# Designing a minibinder against ribosomal protein S8p

The target was the 30S ribosomal protein S8p from Candidatus Micrarchaeota.

Target sequence: MVDKVADAINTIKTNERIGRVECDVPSNKLIKSILEILKSNNYIEGFEEFSVRYKKFLKIKLSNKINGIGVIKPRFTVSKSNMTKYEEMYIPSKDFGMLVISTTEGLLTNKEARAKNIGGSLIMYIY

Starting binder sequence: NKKKKKKKIVKILDKIIDYLESISRKIIRKIHQSKDPKERAKLMKKLQKVFEYKRIAKYLHREQ

Predicted structure:
């Protein structure tokens, strides 16, 4: 089974590592939501959607601000009570970097999920 | 000859980036093991410096 999120995150990771200023990934709703979070937290400069024939893609503008990025597998269930365990596993601290969590209210960062006192499924980390 | 020099520089930069990533992972582990707020702050500053050097190496990689 193809993991479109993992493929997109790996594309970002490899292109950022070699200093490229942009990269393209296939568009889907979940990847768009992830990129919105990355943009609002200043990890990427932005992104725009474009079409080639009948397929949609996202052109991501990279800013050399990602120190680490990866998907989390399996998508562990997290809540306020066990969030610290995963922050220590994947990011330098709860305040340097973030986890992205899929919740009933959409994608949230670990900080947002704590503030709302809701849990969900871990998707990825970035710092 | 210019092409050959660029390939050597890229290989060196790749090794530097790998080394800095290894160092950063060790520092992150130390941050999580530390109970002393002063030590954690020192380690965080060190980590940020390693990240700064890594950004420079990536920039130089791009310019090749």

Nothing here was measured; every structure and every outcome was a computed prediction.

## The aromatic patch and its surroundings

The first trial was D14→F + F51→H + R55→A, and it came out behind the starting design in the prediction. On the binder's first helix, D14 had made a backbone hydrogen bond to target R17, whereas phenylalanine leaned against target I18. On the second helix, F51 had nestled against target N67, F96 and Y127. Histidine kept those neighbours and added a hydrogen bond to N67.

Alanine at 55 preserved the backbone hydrogen bond to target N64 but not the packing, and binder I17 and K58 lost touch with target R17. A more polar ring may have suited the target's aromatic patch less well, but we could not separate the edits.

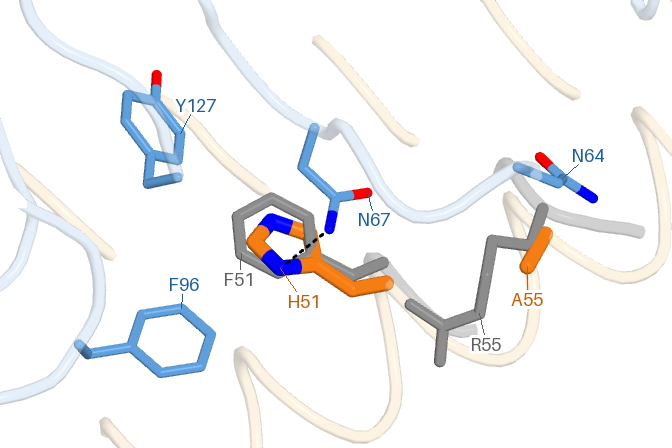
F51→H + R55→A near target N64, N67, F96 and Y127, with old side chains in gray, new ones in orange and target residues in blue. These views use one predicted model apiece and draw its polar contacts as dashes; only those that persist from model to model count as bonds in the text.

Trial 2, I31→Q + H61→T + R62→F, gave a predicted loss against the incumbent, the best design so far. Position 31, on the first helix, only grazed target P92 with either side chain. At the end of the second helix, H61 had rested against target I18 and hydrogen-bonded to its backbone, while the shorter threonine hardly reached it. R62 had lain across target G19 and V21, and phenylalanine kept only G19.

Binder D14 and K58 gained salt bridges to target R17 and E16, respectively, though K58 left target N64. The new charge pairs apparently did not make up for the losses.

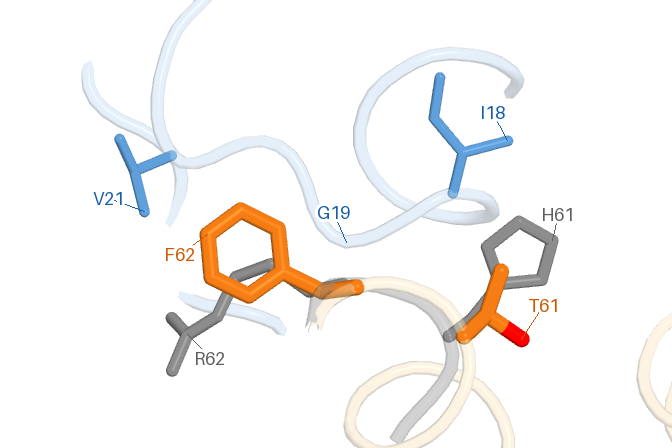
H61→T + R62→F beside target I18, G19 and V21.

In trial 3, I28→A, the modelled interaction got weaker. From the first helix, isoleucine had reached the rings of target P92 and Y127, while alanine made no lasting contact. Binder H61 also lost its hydrogen bond to target I18. The likely lesson was that these rings needed more nonpolar bulk than a methyl group could offer.

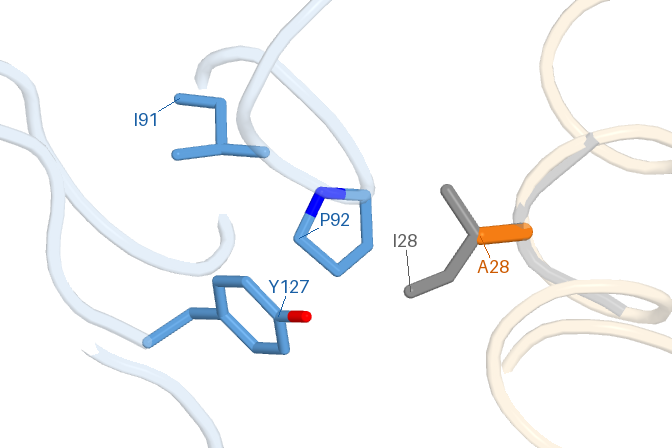
I28→A with target I91, P92 and Y127.

Trial 4, S22→A, left the prediction essentially unchanged. Neither side chain at this first-helix position kept in contact with the target, and the starting design remained the incumbent.

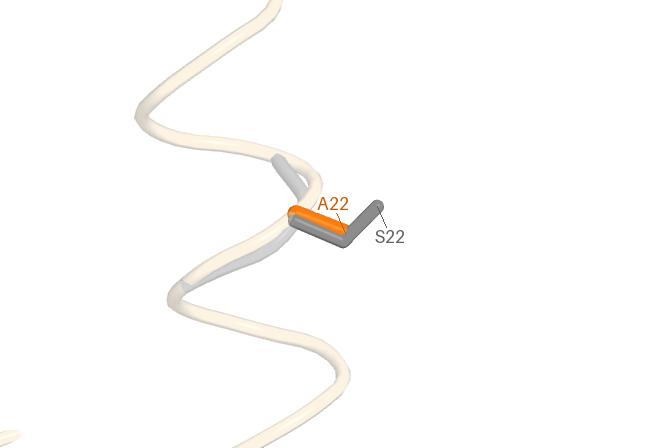
S22→A, with no target residue near enough to draw.

## The target's exposed backbone and aromatic rings

Trial 5 combined K54→Y + K58→N + H61→W and was far inferior by the score. In the incumbent, these second-helix side chains had hydrogen-bonded to the target backbone at N67, I66 and I18, respectively, with K58 also lying against target R17 and N64. The variant could not be placed reliably, so we had no new contacts to read. Bulky rings and a short asparagine may have been unable to reach the same backbone groups.

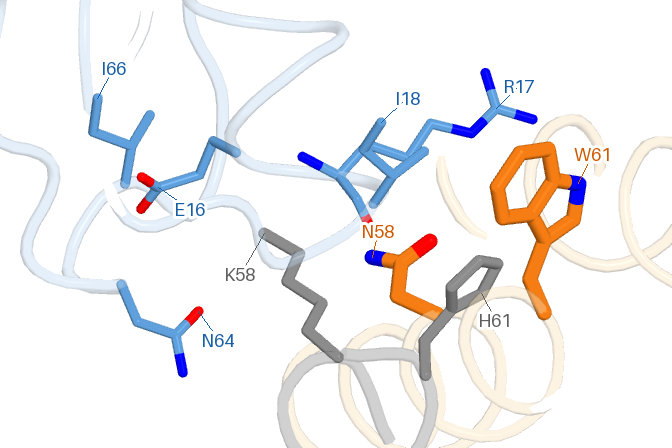
K58→N + H61→W with target E16, R17, I18, N64 and I66.

Trial 6, E21→R + Q48→E + F51→K, brought a large predicted loss. On the first helix, E21 had formed a salt bridge with target R17. On the second, Q48 had brushed target F96, and F51 had covered the aromatic patch. Again the variant's position was uncertain. Reversing a charge opposite target R17 and introducing charges beside the rings were both plausible costs.

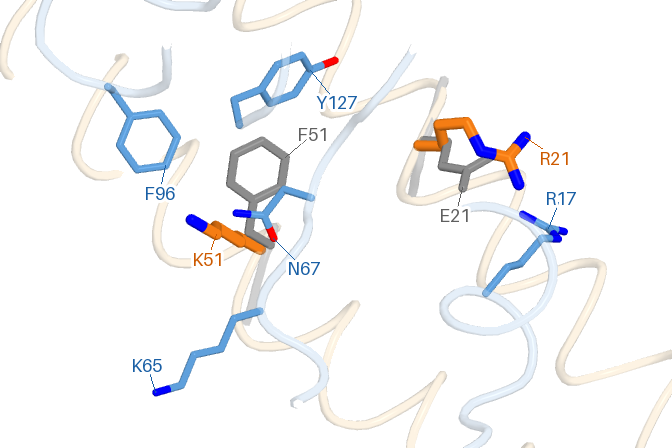
E21→R + F51→K, laid onto the incumbent's pose, with target R17, K65, N67, F96 and Y127.

Trial 7 was F51→M alone, which was predicted to impair binding severely. Yet methionine still touched target N67, F96 and Y127, and the only contact lost was the hydrogen bond from binder H61 to target I18. The contacts did not explain so large an effect. Perhaps a flat, rigid ring fitted this surface in a way that a flexible chain could not, even a hydrophobic one.

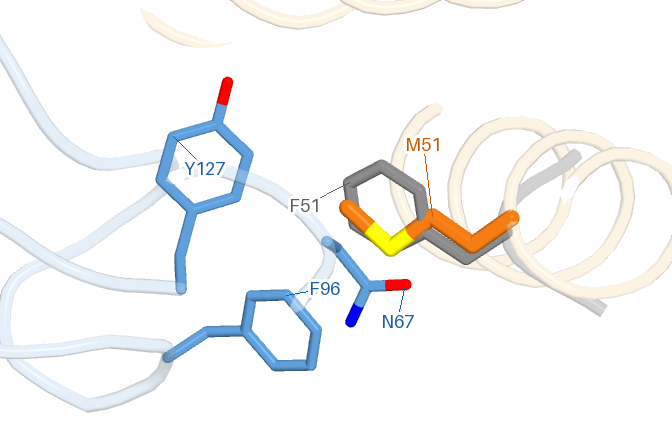
F51→M against target N67, F96 and Y127.

## Around target R17

With I17→R in trial 8, the prediction came out about level, and the incumbent stayed. On the first helix, binder I17 had rested against target R17. The new arginine kept that contact and hydrogen-bonded to the same residue's backbone, but it also brought like charges together.

Meanwhile, binder K58 exchanged its contacts with target N64 and I66 for a hydrogen bond to the backbone of target E16, and binder H61 lost its bond to target I18. The changes seemed to cancel.

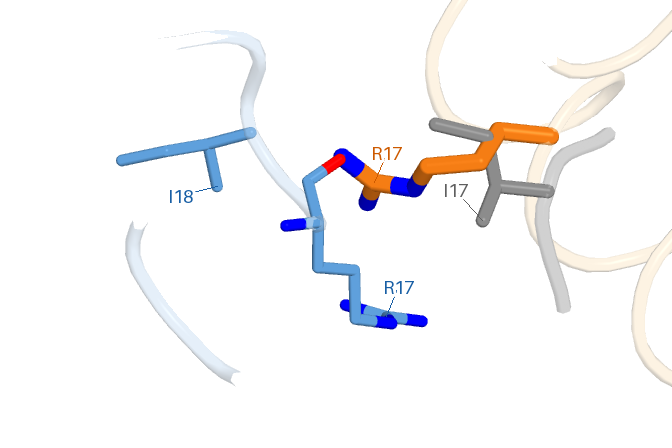
Binder I17→R beside target R17 and I18.

Trial 9, K5→R + R25→Q + K58→R, came out ahead in the prediction. On the first helix, position 5 had no lasting target contact before or after. R25 had none either, but glutamine there hydrogen-bonded to target Y127. At 58, arginine kept lysine's contact with target R17 and its bond to the backbone of target I66. It also hydrogen-bonded to target N64, and lay against target E16 while bonding to its backbone.

Binder D14 gained a salt bridge to target R17 as binder E21 lost its own, and binder H61 gave up its bond to target I18. Arginine's broad hydrogen-bonding head may have suited the exposed backbone, although Q25 could equally have contributed. All three edits were carried into the new incumbent.

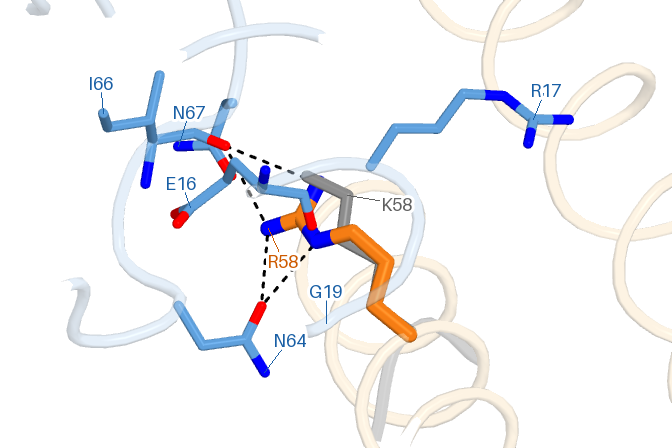
K58→R among target E16, R17, G19, N64, I66 and N67.

## The target's P92 loop and Y127

In trial 10, D18→W + H32→N + R55→T made the modelled interaction much weaker. On the first helix, D18 had formed a salt bridge with target R17, and tryptophan found no steady partner. Further along, H32 had hydrogen-bonded to the backbones of target E88 and I91 while resting against E88 and P92. The smaller asparagine held on to E88 alone.

Threonine at 55 kept the backbone bond to target N64 but lost the packing there and a hydrogen bond to target N67. Binder D14 also let go of target R17. Renewed contacts from binder R58 to target N64 and from binder H61 to target I18 apparently could not compensate.

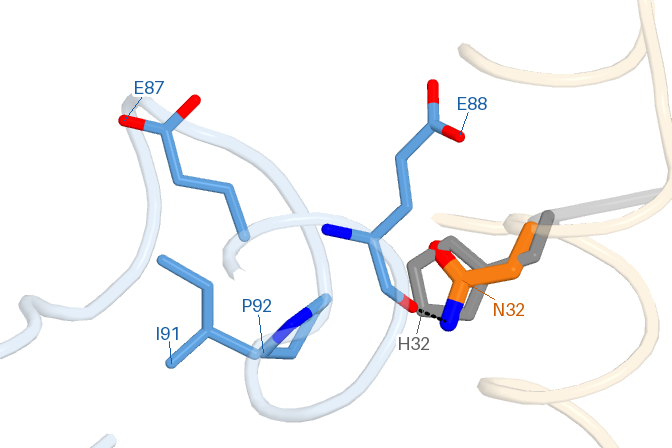
H32→N with target E87, E88, I91 and P92.

Trial 11, H32→N + M44→N + H61→I, fell far behind in the prediction. Asparagine at 32 again kept target E88 and lost I91 and P92. On the second helix, M44 had spanned target P92 and F96, whereas asparagine only skimmed F96. Isoleucine at 61 touched target I18, as histidine had. Short polar side chains probably left the loop's nonpolar surface poorly covered, but neither this trial nor the previous one isolated H32→N.

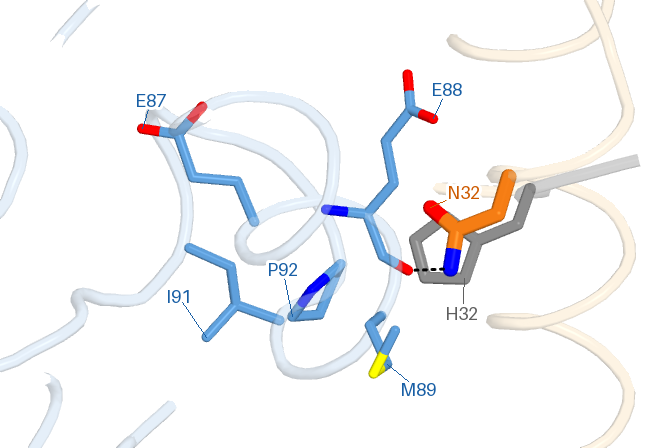
H32→N beside target E87, E88, M89, I91 and P92.

Trial 12, K45→A, produced neither a clear predicted gain nor a loss, and it was not kept. Although next to M44 on the second helix, this position did not engage the target with either side chain.

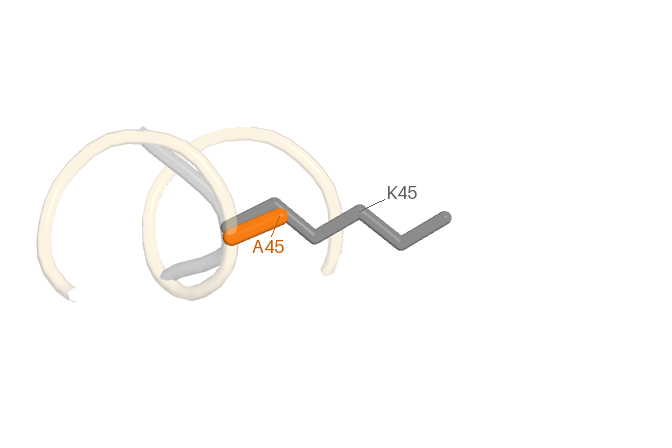
K45→A, with no target residue within drawing distance.

Trial 13, Q25→W, was inferior by the score. Glutamine's hydrogen bond to target Y127 gave way to packing by the tryptophan ring, and binder E21 regained its salt bridge with target R17. This suggested that, from position 25, the tyrosine was better met by a neutral hydrogen-bonding partner than by a large aromatic surface.

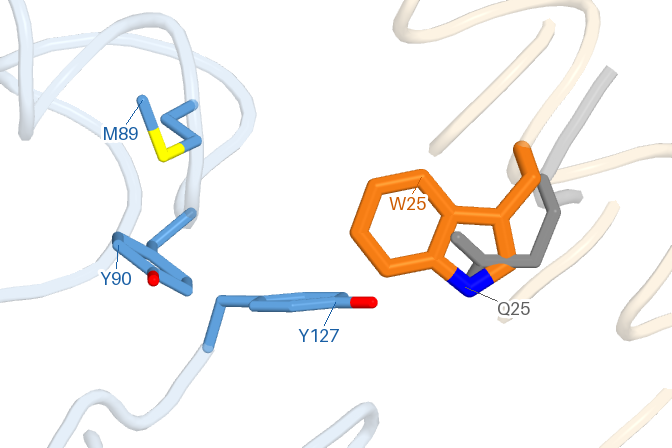
Q25→W near target M89, Y90 and Y127.

## The end of the binder's second helix

Trial 14, R62→G, was predicted to improve binding. Arginine had lain across target G19 and V21, whereas glycine made a backbone-to-backbone hydrogen bond with target I18. Binder H61 recovered its own bond to that residue's backbone. Binder R58 settled against target N64 and bonded to its backbone, while no longer packing against target E16, and binder R55 lost its bond to target N67.

Glycine's flexibility may have let the helix end approach the target's backbone more closely. The edit joined the incumbent.

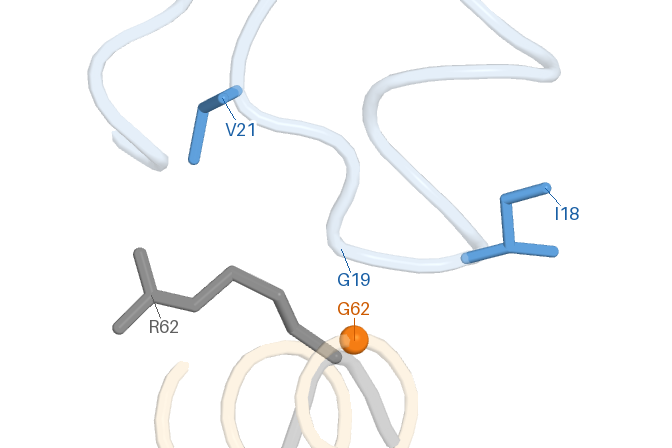
R62→G beside target I18, G19 and V21.

With F51→K alone, trial 15 gave a large predicted loss. Phenylalanine had sat against target N67, F96 and Y127, and the lysine variant had no dependable placement. Unlike trial 6, this trial isolated the edit. A flexible, charged chain was presumably a poor substitute for a nonpolar ring.

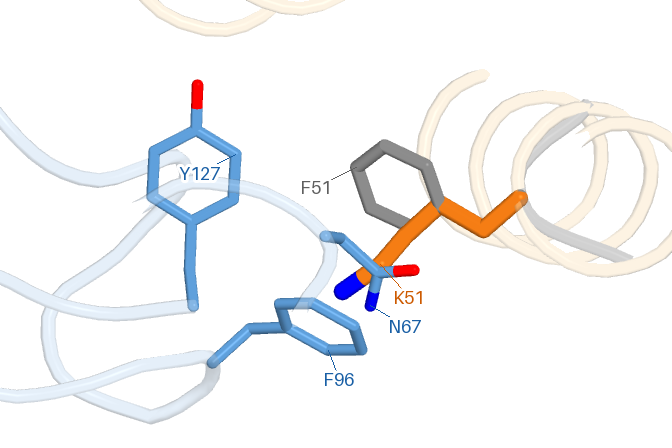
F51→K, laid onto the incumbent's pose, with target N67, F96 and Y127.

Trial 16, R55→T, was about even by the score and was not adopted. Threonine lost arginine's packing against target N64 but kept the backbone hydrogen bond. Binder R58 gained contact with target E16 and a hydrogen bond to target N67, while losing its bond to target I66. Position 55 seemed to act largely through its backbone, which hinted that the other edits had caused the loss in trial 10.

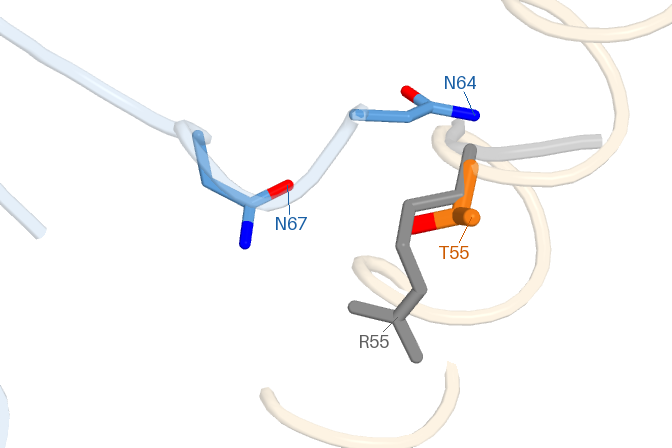
R55→T with target N64 and N67.

## The whole interface

The best design carried K5→R + R25→Q + K58→R + R62→G. It came out far ahead of the start in the prediction, and its interface was modelled with confidence.

Final binder sequence: NKKKRKKKIVKILDKIIDYLESISQKIIRKIHQSKDPKERAKLMKKLQKVFEYKRIARYLHGEQ

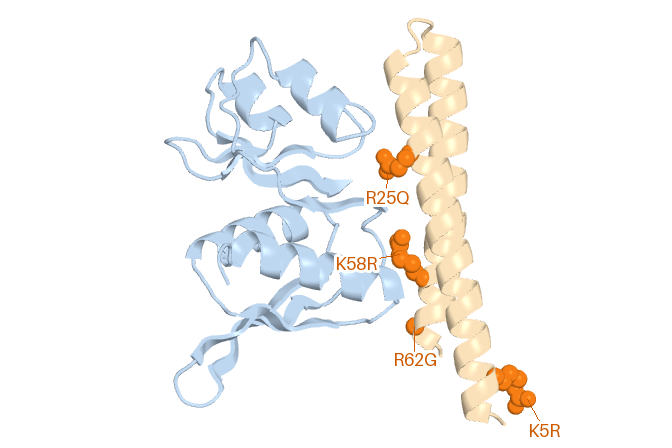
The final complex, with the target in pale blue, the binder in pale orange and side chains that differ from the start as orange spheres.

So what did this target want from a binder? The predictions favored a nonpolar centre, with binder F51 against target F96 and Y127, and binder I28, M44 and L47 around target P92. Single edits made the clearest case for phenylalanine at 51 and a substantial hydrophobic side chain at 28.

Around that centre, they favored hydrogen bonds to the target's backbone from binder H32, K54, R58 and H61, though the evidence for those side chains came from combined edits. Glycine at 62 and glutamine at 25 each had support from a single edit, while the acidic binder residues D14 and D18 paired with target R17. Binder positions 17, 22, 45 and 55 tolerated the single edits tried.

The predictions argued against a flexible or charged chain at 51, alanine at 28 and tryptophan at 25. With less certainty about the individual edits, they also disfavored short polar residues at 32 and 44, and removing the acids that faced target R17.